The target was a SnoaL-like domain-containing protein from Actinomycetes, and the sequence used may represent a single domain of it. Its binding site combined a helical face, carrying both acidic and very small side chains, with a short loop and neighbouring strands rich in hydrophobic residues.

Target sequence: MTDLNDLAHRYAALWNEPDAETRRAAVAGLFAADAAHYTPTREFHGHAELEERVAGAYEQWVAPGTYVFRAGAGAEGHHHAVRLTWEMVRRDTGEVDSVGFDFLVLDEHGLIRSDHQFVGR

The binder was a nanobody (VHH) with this starting sequence: EVQLLESGGGEVQPGGSLRLSCAASGFTITSYITHWYRQAPGKQREWVSWIFISGSTYYAESVKGRFTISRDNAKNTLYLQMSSLRAEDTAVYYCARPVPDVMFGQVWGQGTLVTVKP

Modelled complex:
């Protein structure tokens, strides 16, 4: 059984990582080399584009000191599919400004092959 | 209220150049990653370029080397300098910035039409 709480924690930690080299390594440790990551307006293919995506989210939301991302409750999975939840939390108040989830499909090695990311309220 | 207003579109010959502007109000343009998107008739909106808060720039492969994103902080304005324009660049061009309450949500401008003659 893949430890889904560990996966959720490592996933959330990626988006908070300030160091570009550490971030690059985390991407390679989570995503298959040919992985696809989808948002409502974009898609990112392969590690280099994923690194750019993660860097953008970090710079916009985390680097200013306003937000931190954290794993949500209750990661669920079956048949190589995983549903992760996450929160974008204000550091100054602890308020949750965004809640979202990712639908992941893992490869035979437990790496993310595809990732559809959704944001809720 | 946050608003984005694109301008500078028009009709141009193949190989020509245009500079698009996106005037921002209600926020400081250097506090947000900002984007250019485009939508050709009958097609899905596609991403063109973004500029990071740090000033780093990235481009869709289809426009790399021909388009340059920039901003003028004093005028609170985002730009897209387009050169070596091709027929496939014909589209309505939009600027956008993210919104905090929906991490991938965008505030969009009204768009400006670029037509590259056949």
């Amino acid at each position: 059984m893949t430890d889904l709480n560990d996966l959720a924690h490592r996933y959330a930690a990626l988006w908070n990582e300030p160091d570009a080299e550490t971030r690059r390594a985390a991407v390679a440790g989570l995503f298959a080399a040919d992985a696809a990551h989808y948002t409502p307006t974009r898609e990112f293919h392969g590690h280099a584009e994923l690194e750019e995506r993660v860097a953008g989210a970090y710079e916009q939301w985390v680097a200013p000191g306003t937000y931190v991302f954290r794993a949500g409750a209750g990661a669920e999975g079956h048949h190589h599919a995983v549903r992760l939840t996450w929160e974008m939390v204000r550091r100054d108040t602890g308020e949750v400004d965004s809640v979202g989830f990712d639908f992941l499909v893992l490869d035979e090695h437990g790496l993310i092959r595809s990732d559809h990311q959704f944001v809720g309220r | 209220e946050v608003q984005l207003l694109e301008s500078g579109g028009g009709e141009v010959q193949p190989g020509g150049s245009l500079r698009l502007s996106c005037a921002a109000s209600g926020f400081t343009i250097t506090s947000y990653i900002t984007h250019w998107y485009r939508q050709a008739p009958g097609k899905q909106r596609e991403w063109v370029s973004w500029i990071f808060i740090s000033g780093s720039t990235y481009y869709a492969e289809s426009v790399k080397g021909r388009f340059t994103i920039s901003r003028d902080n004093a005028k609170n304005t985002l730009y897209l300098q387009m050169s070596s324009l091709r027929a496939e660049d014909t589209a309505v061009y939009y600027c956008a910035r993210p919104v905090p309450d929906v991490m991938f949500g965008q505030v969009w401008g009204q768009g400006t039409l670029v037509t590259v003659k056949p």

All structures and binding effects described here were computed rather than measured. Numbering runs sequentially along each chain and follows no antibody scheme. Each mutant was made from the running best, initially the starting design, and compared with it.

## Mutant 1: Y58H

Histidine replaced Y58 in the binder's CDR2, where the tyrosine had rested against target E52. The model predicted impaired binding, and the swap was dropped. The mutant could not be placed reliably on the target, so its contacts were unknown. The smaller ring may have covered the glutamate side chain less well.

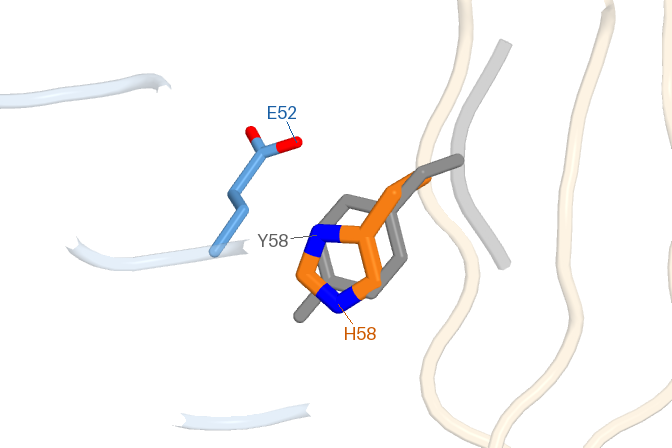
Y58H beside target E52, with the old side chain in gray, the new one in orange and the target in blue. The close-ups each come from a single predicted structure, whose polar contacts are dashed; the description keeps to bonds found in a majority of the models.

## Mutant 2: F52M

Binder F52, also in CDR2, lay across A55, G56 and E59 of the target helix and was changed to methionine. Following this swap, the target was expected to be bound less well than by the running best. M52 still reached A55 and E59 but not G56. Binder I53 also lost its packing against E59, and binder D101 its backbone hydrogen bond to target S98. A flat ring probably fitted the shallow surface over the glycine better than a flexible chain.

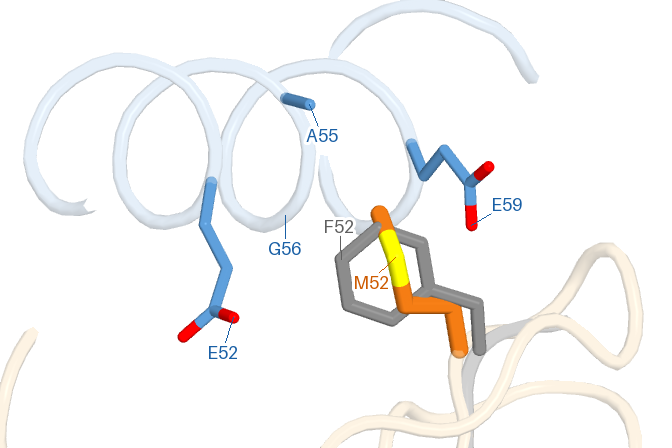
F52M with target E52, A55, G56 and E59.

## Mutant 3: I33H

In CDR1, histidine replaced I33, which touched target G56 and Q60 and made a backbone hydrogen bond to Q60. The swap seemed to hurt predicted binding severely. No dependable pose emerged, but a polar ring was plausibly a poor substitute for a branched hydrocarbon so close to the helix.

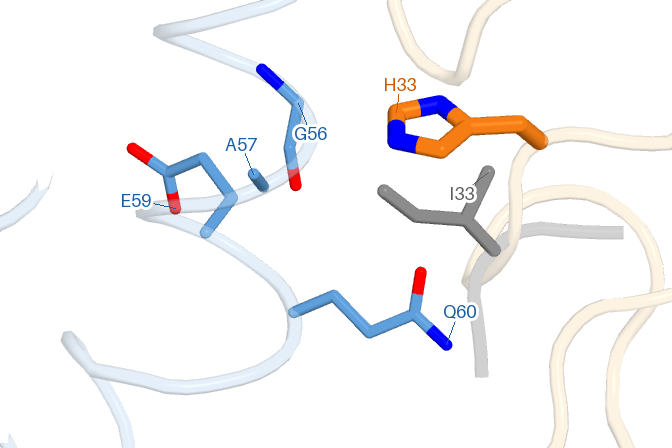
I33H with target G56, A57, E59 and Q60.

## Mutant 4: Y32T

The neighbouring binder residue Y32, which only grazed target Q60, became threonine. This mutant roughly matched the running best in the computed ranking and was not kept. T32 formed a hydrogen bond to Q60, while binder I33 stopped packing against that residue. The gain and the loss may have cancelled.

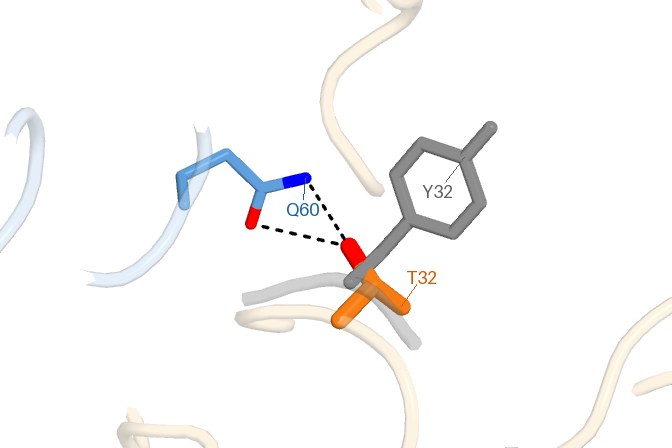
Y32T beside target Q60.

## Mutant 5: M103P

Proline replaced M103 in CDR3, whose side chain nestled among target W61, F69 and W86. Predicted recognition of the target was far poorer than in the running best. There was no trustworthy structure to inspect. Proline lacks methionine's reach and restricts the backbone, so it may have both vacated the aromatic cluster and distorted the loop.

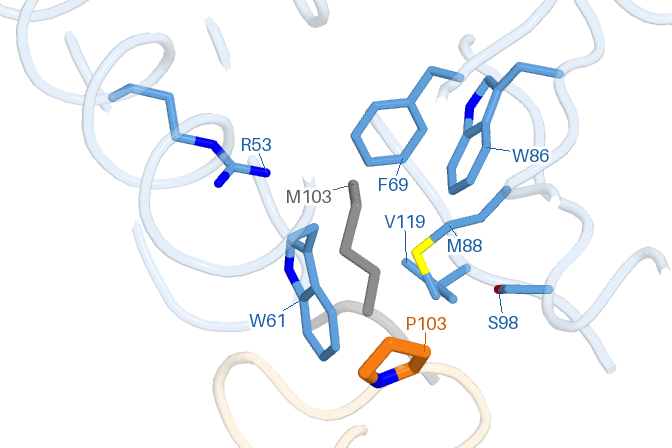
M103P with nearby target residues, including W61, F69, W86 and M88.

## Mutant 6: F52H

Binder F52, the ring covering target A55, G56 and E59, was changed to histidine. The modelled complex bound far less tightly than the running best, and its geometry was uncertain. Histidine fared worse than methionine had, suggesting that a ring alone was insufficient and that this patch also favored a nonpolar partner.

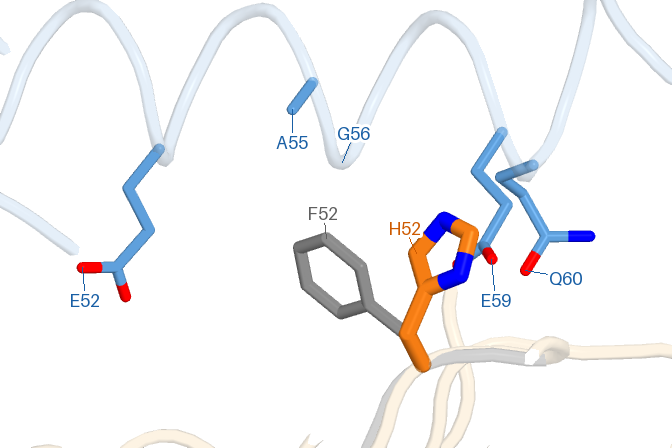
F52H laid onto the earlier design's pose, with target E52, A55, G56, E59 and Q60.

## Mutant 7: V102H

In CDR3, histidine replaced V102, which leaned on V119 in a target strand. The model predicted improved binding, and V102H was carried forward. H102 kept the contact with V119, while binder D101 lost its backbone hydrogen bond to target S98. The larger side chain may have covered the strand more fully, but the contacts alone did not explain the gain.

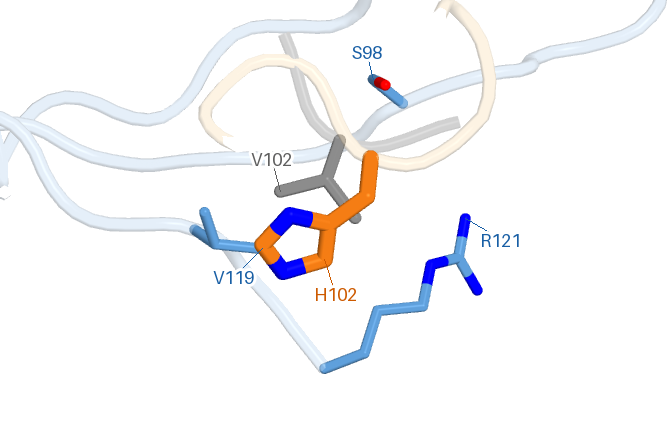
V102H with target S98, V119 and R121.

## Mutant 8: Y58L

With H102 in place, leucine was tried at binder Y58, the tyrosine lying against target E52. After this swap, the target was expected to be bound much more weakly than by the running best. No reliable arrangement of the complex was found. Hydrophobicity alone apparently could not stand in for tyrosine's broad ring and hydroxyl.

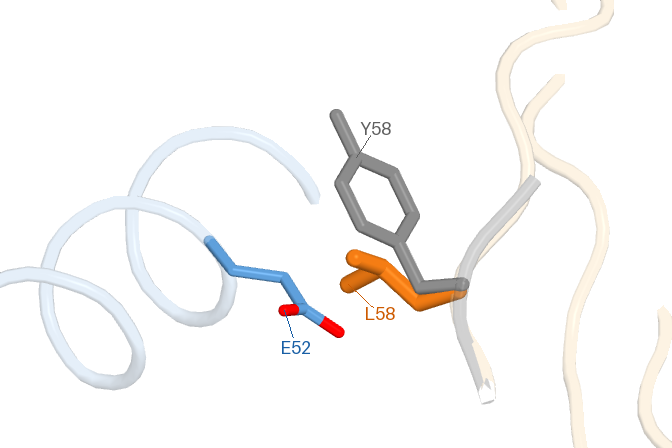
Y58L laid onto the earlier design's pose, beside target E52.

## Mutant 9: I33S

Serine replaced binder I33, which sat against target G56 and Q60 and bonded to Q60 through its backbone. The change appeared to do great harm to predicted binding, and the new contacts could not be assigned. Since both a small polar residue and the larger histidine fared badly, nonpolar packing probably mattered here.

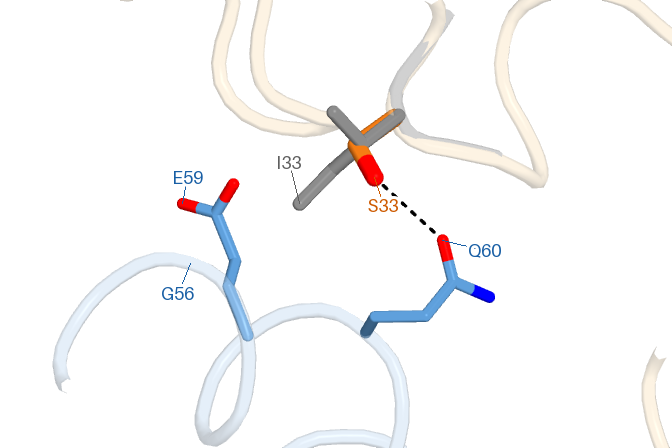
I33S with target G56, E59 and Q60.

## Mutant 10: Y58R

Binder Y58, in contact with the acidic target residue E52, became arginine. The mutant fell far below the running best in the computed ranking. Although arginine can pair with glutamate, no credible pose supported such a salt bridge. All three replacements pointed to a preference for tyrosine's shape, with the aromatic histidine costing least.

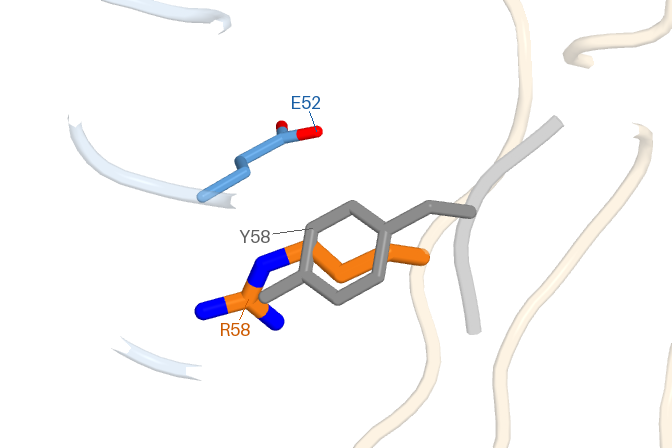
Y58R beside target E52.

## Mutant 11: V99M

Methionine replaced V99, a CDR3 residue that only brushed target W61. Predicted recognition was about equal to that of the running best, so valine stayed. M99 made the same marginal contact, suggesting that its extra length found nothing further to engage.

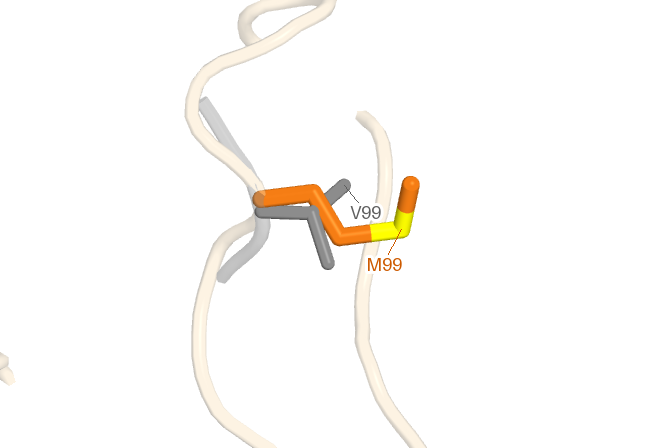
V99M, with no target residue close enough to be drawn.

## Mutant 12: D101G

Binder D101 in CDR3, by then only in glancing contact with target D97 and S98, became glycine. The modelled complex bound more tightly than the running best, and D101G was kept alongside V102H. G101 made a backbone hydrogen bond to S98. Binder M103 gained packing against target W61 and V119, although binder I53 lost its contact with target Q60. Removing a negative charge near D97 may have helped, as may glycine's freedom to let the loop settle.

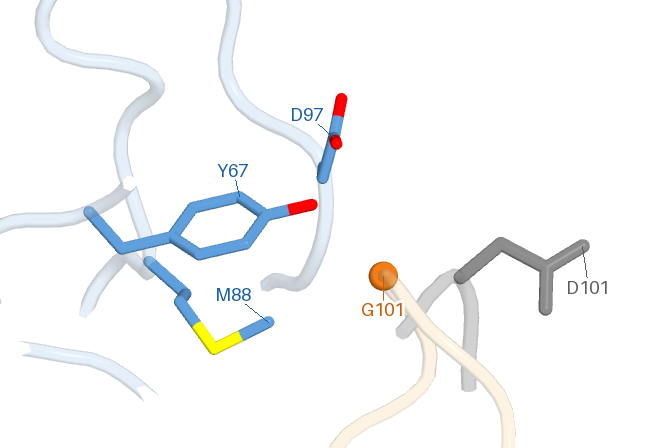
D101G with target Y67, M88 and D97.

## Mutant 13: F104L

Leucine replaced F104 in CDR3, which at this stage contacted target T39, P40, Q117 and V119. The prediction was for improved binding, and the mutant became the running best. L104 held all those contacts and added target F118. Elsewhere, binder S31 gained a backbone hydrogen bond to target Q60, while binder I53 and H102 regained packing on target Q60 and V119, respectively. Binder I33 lost its packing on Q60, and binder M103 lost its contact with target W61 and a backbone hydrogen bond to target S98. The smaller side chain may have allowed the whole interface to seat differently.

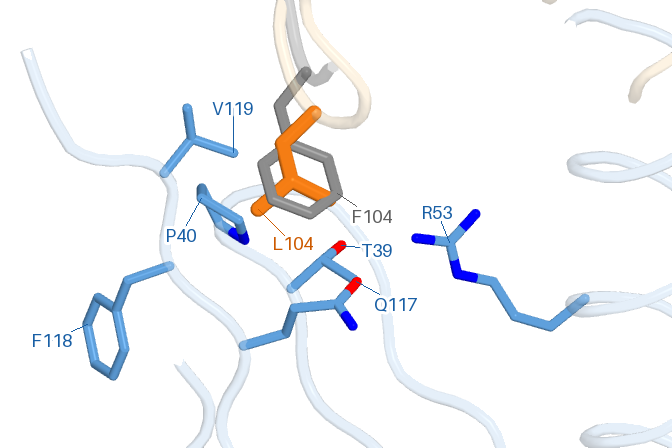
F104L with target T39, P40, R53, Q117, F118 and V119.

## Mutant 14: H102A

Binder H102, resting on target V119, was shortened to alanine. Following the swap, the target was predicted to be bound less well, and histidine was retained. A102 left V119 and merely skimmed target W61, M88 and S98. Binder S31 lost its bond to target Q60, although binder I33 recovered its packing there and binder M103 its backbone bond to S98. Together with the valine comparison, this suggested that position 102 benefited from bulk against V119.

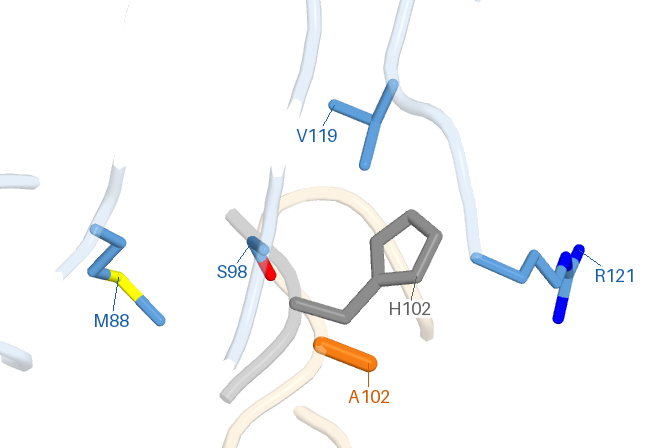
H102A with target M88, S98, V119 and R121.

## Mutant 15: F52Q

Glutamine replaced binder F52 over target A55, G56 and E59. The swap seemed to hurt modelled binding. Q52 traded that packing for a hydrogen bond to the backbone of target E52. Binder W50 lost its own hydrogen bond to E52, and binder I53 its packing against E59. As with methionine and histidine, the likely cost was the loss of a broad nonpolar face against the helix.

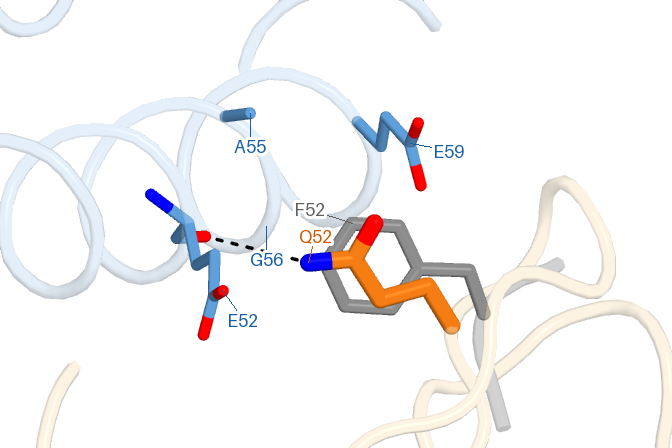
F52Q with target E52, A55, G56 and E59.

## Mutant 16: L104N

Binder L104, which touched target T39, P40, Q117, F118 and V119, became asparagine. The mutant stood about level with the running best in the predictions, and leucine stayed. N104 kept the packing on T39, P40 and V119 and formed hydrogen bonds to target R53 and Q117, while binder M103 gained contact with target A57. Polar bonds apparently made up for the reduced packing in this chemically mixed pocket.

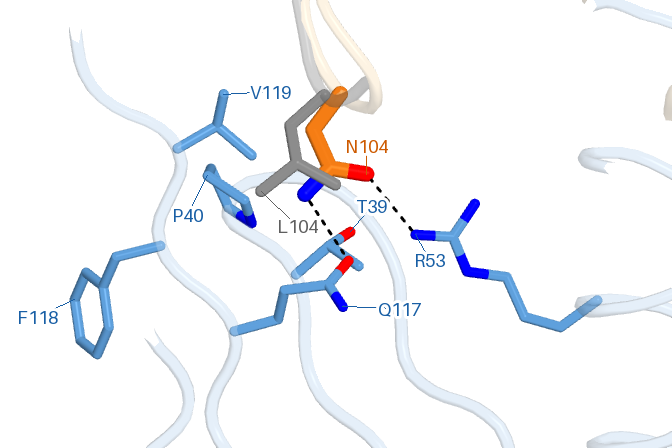
L104N with target T39, P40, R53, Q117, F118 and V119.

## Mutant 17: P100L

Leucine replaced P100 in CDR3, which lay at the fringe of target W61 and Y67. Computed recognition was essentially unchanged, and the swap was not adopted. L100 made only a light contact with W61. Neither proline's rigidity nor leucine's bulk seemed important here.

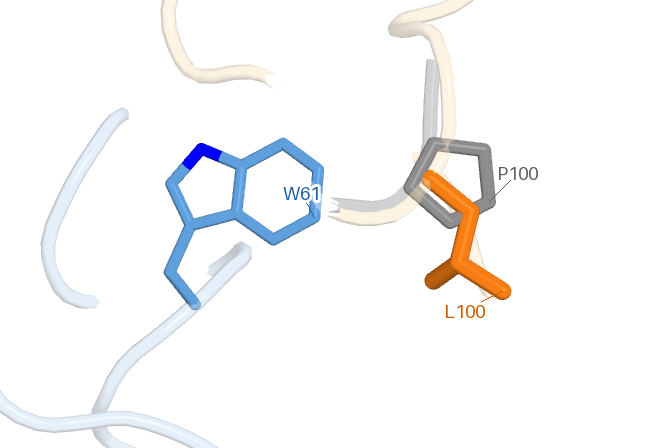
P100L beside target W61.

## Mutant 18: S54R

Binder S54 in CDR2, hydrogen-bonded to target E59 through both backbone and side chain, was changed to arginine. The complex was predicted to bind about as tightly as the running best, so serine remained. R54 preserved the backbone bond and lay against E59 in place of the side-chain bond. The backbone interaction may have been the main contribution, since the opposite charge brought no evident benefit.

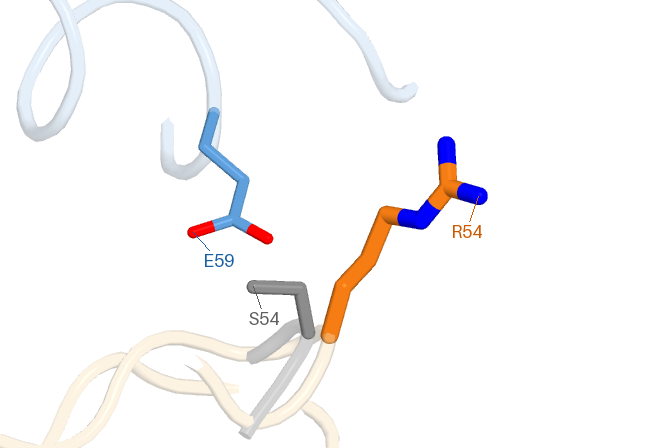
S54R beside target E59.

## Mutant 19: Y32R

Arginine replaced binder Y32, which scarcely reached target Q60. The model predicted greatly impaired binding, and the running best stood. R32 was just as marginal a contact, but binder S31 lost its backbone bond to Q60, binder I53 its packing on Q60, and binder M103 its packing on target W15. Threonine had been tolerated in an earlier background, so the damage probably came from arginine's charge or length unsettling its surroundings more than from removal of the ring.

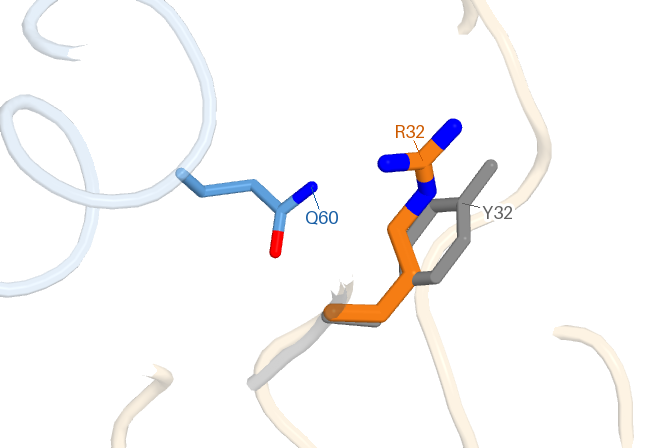
Y32R beside target Q60.

## The best design and what the target favored

The best design overall was mutant 13, which combined V102H, D101G and F104L. It ranked far above the start in predicted binding, and its interface was modelled with confidence.

Final sequence: EVQLLESGGGEVQPGGSLRLSCAASGFTITSYITHWYRQAPGKQREWVSWIFISGSTYYAESVKGRFTISRDNAKNTLYLQMSSLRAEDTAVYYCARPVPGHMLGQVWGQGTLVTVKP

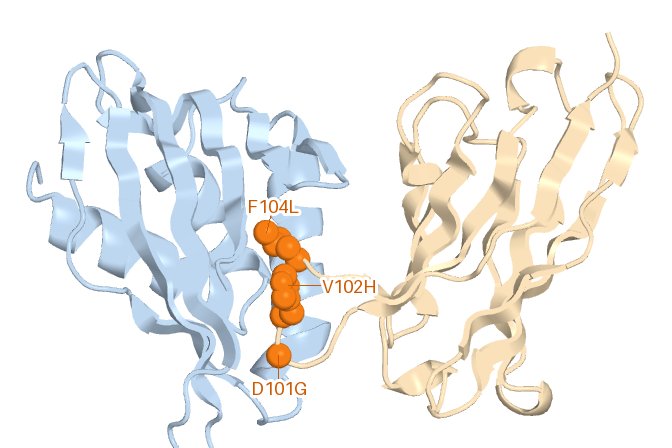
The whole final complex, with the target in pale blue, the binder in pale orange and the side chains that differ from the start as orange spheres.

Along the target helix, the predictions favored nonpolar and aromatic binder side chains: isoleucine at 33 against G56, phenylalanine at 52 across A55, G56 and E59, and tyrosine at 58 against E52. Backbone hydrogen bonds supported this packing, from binder S31 and I33 to target Q60 and from binder I53 and S54 to target E59. Binder Y37, W47, W50 and W108 together covered target T41, R42, F44 and E52, but were never varied.

In CDR3, the predictions favored glycine over aspartate at 101, a residue as substantial as histidine at 102 against target V119, and methionine at 103 reaching target W15, F69 and W86. Position 104 did best with a medium-sized side chain, either leucine for packing or asparagine for hydrogen bonding. Binder positions 54, 99 and 100 each tolerated the one alternative tried.

The predictions argued against polar residues at binder positions 33 and 52, giving up F52 or Y58, alanine at 102, proline at 103 and arginine at 32. Arginine placed near the target's glutamates gave no gain at 54 and a large loss at 58, so even on this acidic helix the models favored close packing over added positive charge.